# Refining a helical minibinder against a bacterial nucleotidyltransferase

The starting design was a 72-residue minibinder that laid two helices against a bacterial nucleotidyltransferase.

Target sequence: MQETYYLDKLYPLQDDVLAIVKGLNLNFYLTGGTALGRCYLNHRYSDDLDFFMNDSDNFKAECSTAINALKNRWTCDVAATSETFARIFLRKENLTLKVDFVNDVPRHYGKIQGFPIFHRVDSWRNILSNKLCALSRSEFKMYLSQSRRVHRGNAFKWASPKNQFLMMNYKF

Starting binder: MRELEERLKELEELYEDASYLYKMIENEEDPDSEDDREFKETILEGLAIIKEILKRKIEELEEEIERERRRQ

A model of the two together, with the target as the first chain:
């Protein structure tokens, strides 16, 4: 039942959106839970599309280009916009698809690469880093202060969620 | 209550993501170079610590949700 919803309804809609955005030749890359689940792990279903770029002066122009193209196909509610963020909801029959556009910080880990569903997919390293940054830095510090058995060699991995993945990669 | 349950779902999804990434990286053949092997070990250790943090936070949130239910 849940499998049928994703495979027969939501994922086909995601694919239609991905095809349109691909055709626009933008600098956005696909990231987030859908990139992780559909391209790397196939471990759970994911509802949303997340398109990121990094500290780009072109964000507003590319975001407008993408949204205008999508408005031509589906009812589109623009829920939020700012200098670095846009959220829209696309509606098809009883389906609703959230699409986020983000102008992220300059730092990006790993390589953008192609997959069957989209030609510019984020690295799993960067997806993981972004998900960890969603955790509060105070949550990491609280755990470290409570665990006196935390291994010394990894203690500095708790400094900042935004920097933790860089620290894990420093030795390389 | 709704906010708490949404946060729990978010943490559970992150735990699931970290768990599957751990399995993916663990199951890959060891790299040829010593530097790449150390990188693999560093990531696996980091993921294990992150999973432990998430597991504890999930348990705390489950207790908070149960307490909130009893107040209602």
């Amino acid at each position: 039942m849940q499998e049928t919803y994703y495979l027969d309804k939501l994922y086909p809609l995601q694919d239609d959106v991905l095809a349109i955005v691909k055709g626009l030749n933008l600098n956005f890359y696909l990231t987030g839970g859908t990139a992780l689940g559909r391209c790397y792990l196939n471990h759970r279903y994911s509802d949303d599309l997340d398109f990121f770029m990094n500290d780009s002066d072109n964000f507003k122009a590319e975001c407008s280009t993408a949204i205008n193209a999508l408005k031509n196909r589906w009812t589109c509610d623009v829920a939020a916009t700012s200098e670095t963020f846009a959220r829209i909801f696309l509606r098809k029959e009883n389906l609703t698809l959230k699409v986020d556009f983000v102008n992220d910080v300059p730092r990006h880990y790993g390589k953008i690469q192609g997959f069957p569903i989209f030609h510019r997919v984020d690295s799993w390293r960067n997806i993981l880093s972004n998900k960890l940054c969603a955790l509060s830095r105070s949550e990491f510090k609280m755990y470290l202060s409570q665990s006196r058995r935390v291994h010394r060699g990894n203690a500095f991995k708790w400094a900042s969620p935004k920097n933790q993945f860089l620290m894990m990669n420093y030795k390389f | 209550m709704r906010e708490l349950e949404e946060r729990l779902k978010e943490l559970e999804e992150l735990y699931e993501d970290a768990s599957y990434l751990y399995k993916m990286i663990e199951n890959e053949e060891d790299p040829d170079s010593e530097d790449d092997r150390e990188f693999k070990e560093t990531i696996l250790e980091g993921l294990a610590i992150i999973k432990e943090i998430l597991k504890r936070k999930i348990e705390e949130l489950e207790e908070e949700i149960e307490r909130e239910r009893r107040r209602q």

On the binder's first helix, D17 formed salt bridges with target R44 and K131, while L21, M24 and I25 gathered around target W124. The second helix ran past target R125, L128, L132 and Y143.

All structures and binding effects here, however plausible, were computed rather than measured. Each step changed the template, the best design up to that point. Changes always name binder residues, and they came in pairs, so their individual effects could not be separated.

## The hydrophobic face of the two helices

The binder with L11->M/L47->Y was predicted to underperform the template. L11 had grazed target L135, and L47 had rested on target L128. The variant could not be placed reliably, though tyrosine may have been too bulky for the leucine's site.

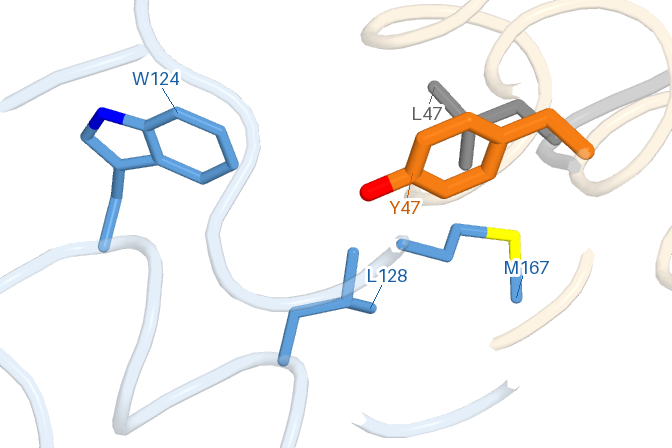
L47->Y near target W124, L128 and M167, with the old side chain gray, the new one orange and target residues blue. These views use one predicted model apiece and draw its polar contacts as dashes; the description keeps to bonds found in a majority of the models.

The next step, I25->L/E45->Y, left the modelled complex about as stable as before, and the template stayed. I25 had lain against target W124, while E45 had only brushed target K157. Leucine preserved the hydrophobic character at 25, but an uncertain pose left the new contacts unknown.

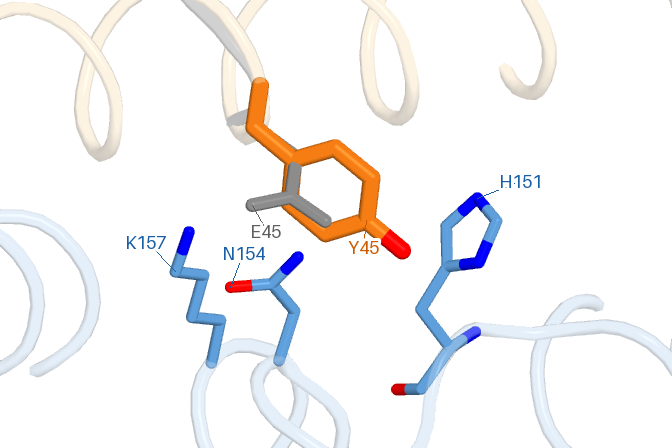
E45->Y overlaid on the earlier pose, near target H151, N154 and K157.

Y20->L/L54->Y gave a worse predicted binder. Y20 had covered target L41 and H43, and L54 had met target L135. No dependable pose emerged to show whether removing one ring or adding the other was responsible.

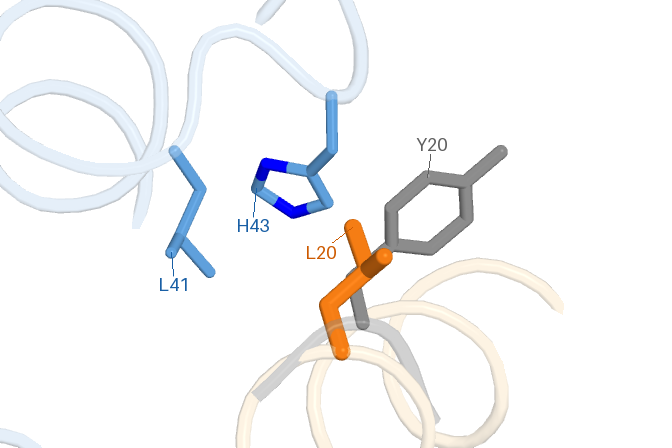
Y20->L beside target L41 and H43.

The binder with M24->Y/G46->A was predicted to outbind the template and replaced it. Y24 kept methionine's contacts with target L41 and W124, offering them a broad ring. A46 reached target Y143 and W158, where glycine had made no lasting contact, and alanine also generally favors helices. The pose shifted, creating salt bridges from binder K9 to target D47 and from binder E41 to target R149.

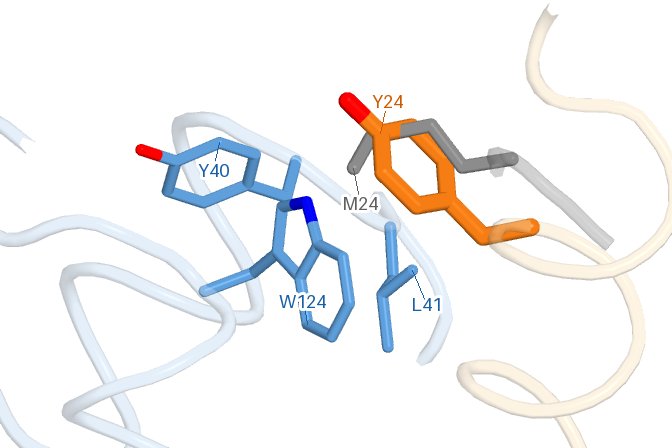
M24->Y among target Y40, L41 and W124.

## Around target W124 and R149

L21->N/F39->K greatly destabilized the modelled complex and left no trustworthy pose. L21 had nestled among target L41, W124 and L128, where a polar amide would probably be costly to bury. F39 had leaned on target R125, which a lysine might repel.

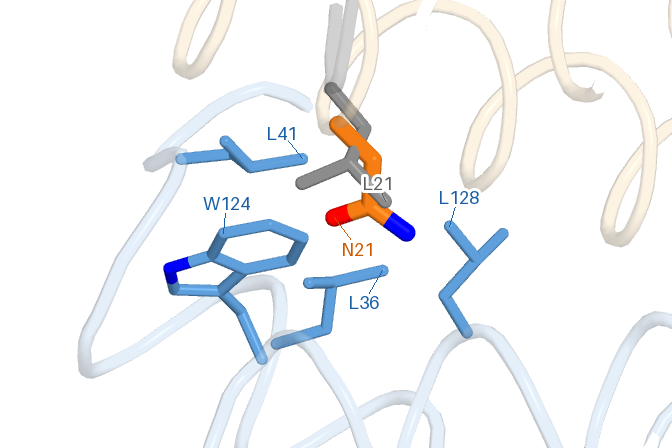
L21->N overlaid on the earlier pose, among target L36, L41, W124 and L128.

Y24->Q/E41->Q made a far worse predicted binder, with no clear placement. Glutamine lacked the ring that had met target L41 and W124, and neutralizing E41 removed the charge paired with target R149. Either loss could have mattered.

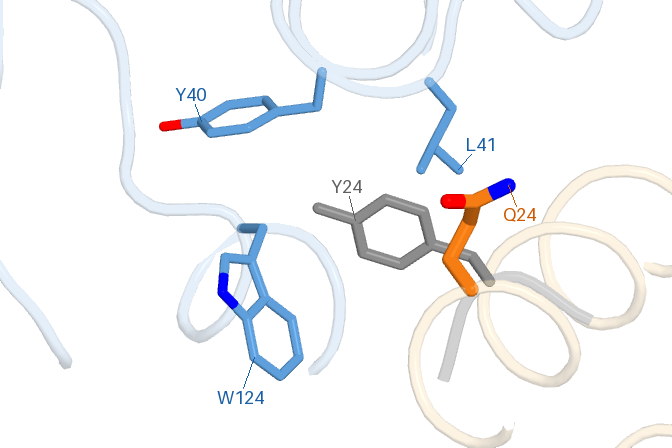
Y24->Q near target Y40, L41 and W124.

The binder with E28->V/T42->W was expected to underperform the template. The loop residue E28 had skimmed target W124, and valine found no steady partner. T42 had touched target R149, whereas tryptophan reached target W158, N163 and L166. Binder E41 and E45 both lost hold of R149, suggesting that the new packing did not repay what it displaced.

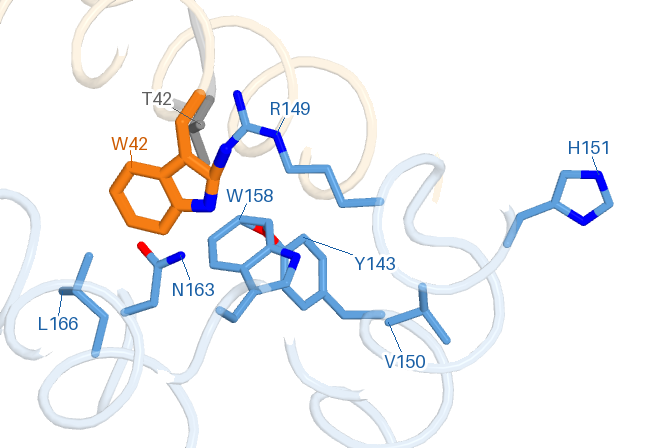
T42->W with target R149, W158, N163 and L166 among its neighbors.

Y24->I/I25->D destabilized the predicted complex. I24 retained target L41 but lost W124. D25 still touched W124 and gained a salt bridge to target R125, which apparently did not offset trading nonpolar cover on the tryptophan for a charge.

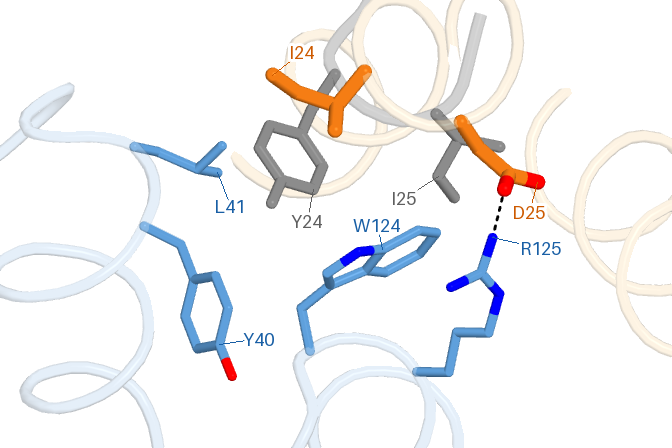
Y24->I/I25->D beside target Y40, L41, W124 and R125.

## The first helix, from target R44 to L41

E13->P/R56->H yielded a much worse binder in the predictions, and its pose was unresolved. E13 had formed a salt bridge with target R44, and R56 had lain against target M142. Proline removed the charge and probably distorted the helix, since it lacks a backbone hydrogen-bond donor.

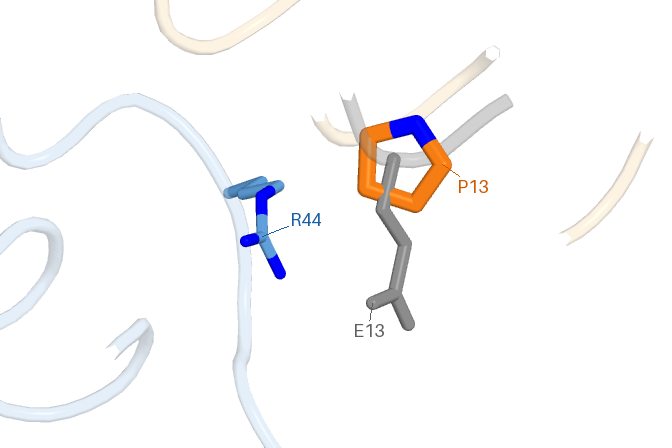
E13->P next to target R44.

The binder with E16->D/Y24->K was predicted to fall far short of the template. E16 had rested on target H43 and R44, and aspartate is shorter and less suited to helices. Lysine put a charge where tyrosine had met target L41 and W124. Without a reliable pose, both explanations remained tentative.

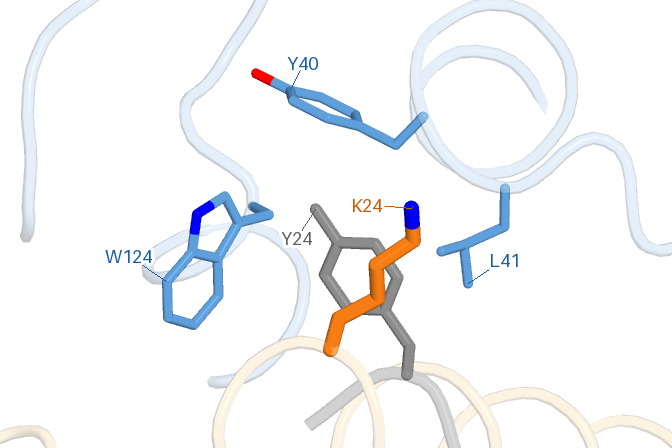
Y24->K near target Y40, L41 and W124.

D17->E/F39->M sharply destabilized the computed complex, leaving its arrangement in doubt. Besides bridging target R44 and K131, D17 had hydrogen-bonded to target H43 and touched L36. Glutamate kept the charge, but its extra length may have misaligned that network. Methionine also removed the ring beside target R125.

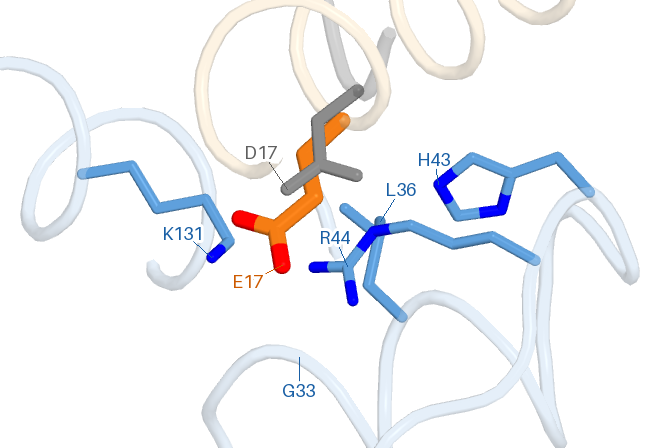
D17->E overlaid on the earlier pose, among target L36, H43, R44 and K131.

Y20->G/I25->V produced a better predicted binder, which became the template. Glycine gave up target H43 and scarcely reached L41, while valine stayed on target W124. Elsewhere, binder L21 gained contact with target L36 and binder K57 formed a salt bridge with target E139, although E45 lost target R149. Smaller side chains may have let the helices settle more snugly.

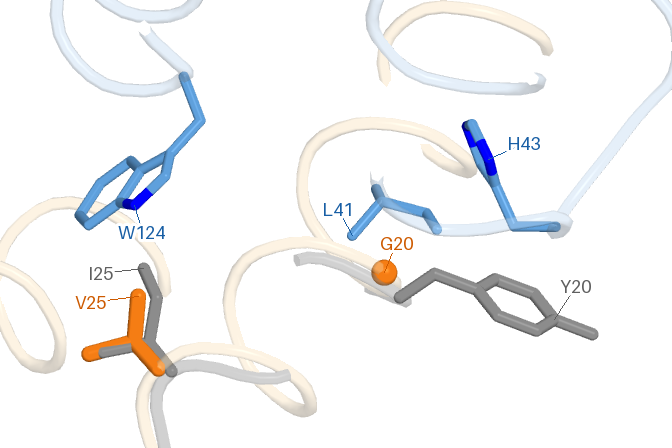
Y20->G/I25->V beside target L41, H43 and W124.

## Along the second helix

The binder with E16->R/A46->L was predicted to roughly match the template, which was kept. R16 still lay against target R44, but now brought like charges together. A46 had come to barely reach target Y143, whereas leucine met target F140 in a shifted pose. Added packing and repulsion may have cancelled.

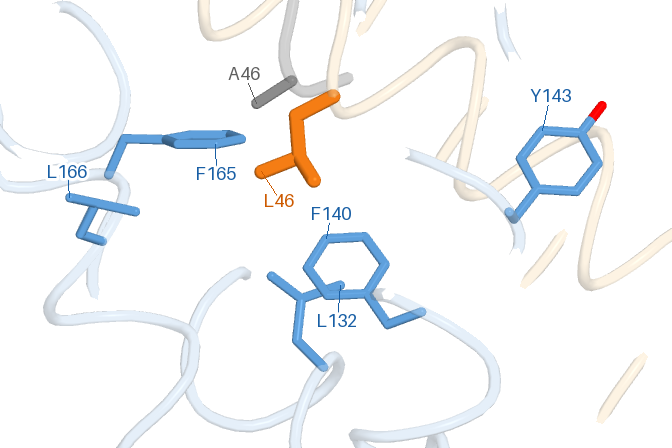
A46->L near target L132, F140, Y143, F165 and L166.

L47->Y/R56->V strongly destabilized the modelled complex, and no convincing pose was found. L47 had sat on target L128, while R56 had only grazed target M142. Tyrosine at 47 had now accompanied a setback with two different partner changes, making crowding there the likelier explanation.

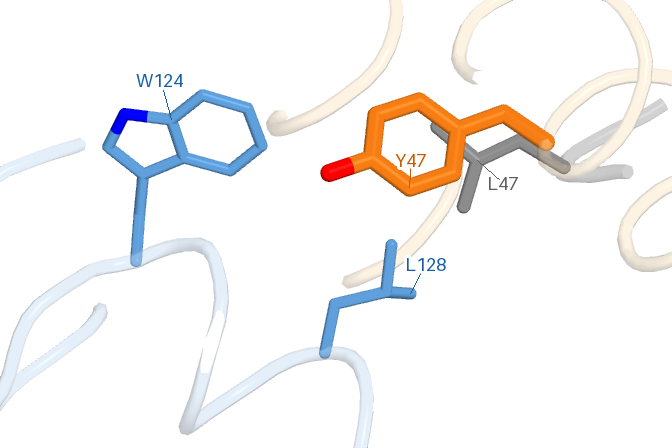
L47->Y beside target W124 and L128.

I43->E/L54->S gave a far better predicted binder and was carried forward. Like isoleucine, E43 lay against target W124, but its carboxylate added a salt bridge to target R125 and a hydrogen bond to target W158. That chemistry plausibly suited a site mixing aromatic rings with positive charge. L54 had only brushed target L135, and S54 similarly skimmed target F140.

The pose also moved. Binder L14 traded target K131 for L132 and F140, and binder E45 hydrogen-bonded to target S147. Binder Y24 lost target W124 and F39 lost target R125, so neither contact appeared essential in this arrangement.

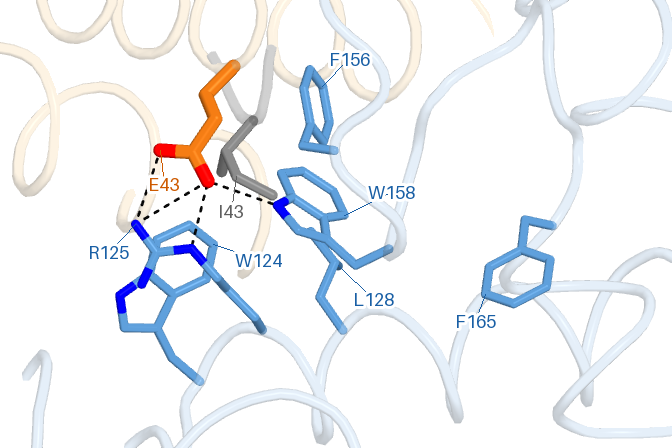
I43->E among target W124, R125, L128, F156, W158 and F165.

The binder with R7->F/T42->D was expected to bind about as well as the template, which stayed. F7 settled on target L135, which arginine had hardly reached, while D42 gave up threonine's contact with target V150. Binder K9 lost its bridge to target D47, and E45 lost target S147 and V150. Gains and losses seemed to balance.

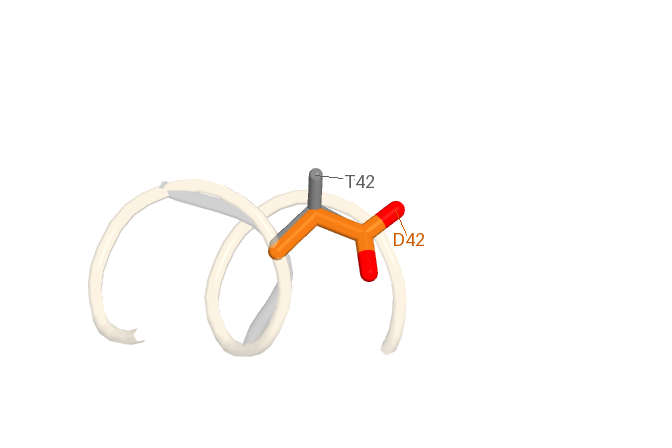
T42->D with the old binder overlaid on the new pose and no target residue close enough to draw.

## The assembled interface

The best design carried Y20->G/M24->Y/I25->V/I43->E/G46->A/L54->S. It was predicted to bind far better than the starting design, and its interface was modelled with confidence.

Final binder: MRELEERLKELEELYEDASGLYKYVENEEDPDSEDDREFKETELEALAIIKEISKRKIEELEEEIERERRRQ

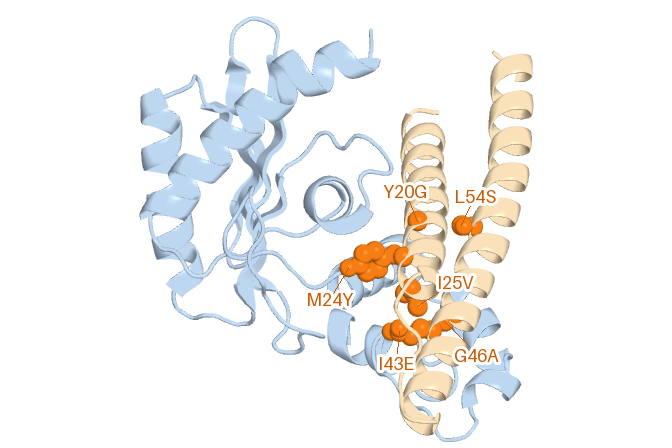
The whole final complex, with the target pale blue, the binder pale orange and the changed side chains as orange spheres.

## What this target wants

The predictions favored a hydrophobic center, with binder L21 among target L36, L41, W124 and L128. Beside it, they favored tyrosine at 24 and a modest nonpolar residue such as valine at 25. Binder L14, I49, I50 and I53 covered the patch formed by target L132, L135, F140, Y143 and L144, while L47 met target W158. Small residues at 20, 46 and 54 belonged to the improving pairs, although leucine at 46 was tolerated.

Around that center, the models favored acids facing the target's basic residues: E13 at R44, D17 at R44 and K131, E43 at R125, and E45 at R149. Binder K9 and K57 supplied the opposite charge to target D47 and E139.

With the caveat that each was tested alongside another change, the predictions argued against asparagine at 21, glutamine, lysine or isoleucine at 24, and aspartate at 25. They also disfavored proline at 13, a longer acid at 17, and bulky aromatics at 42, 47 or 54.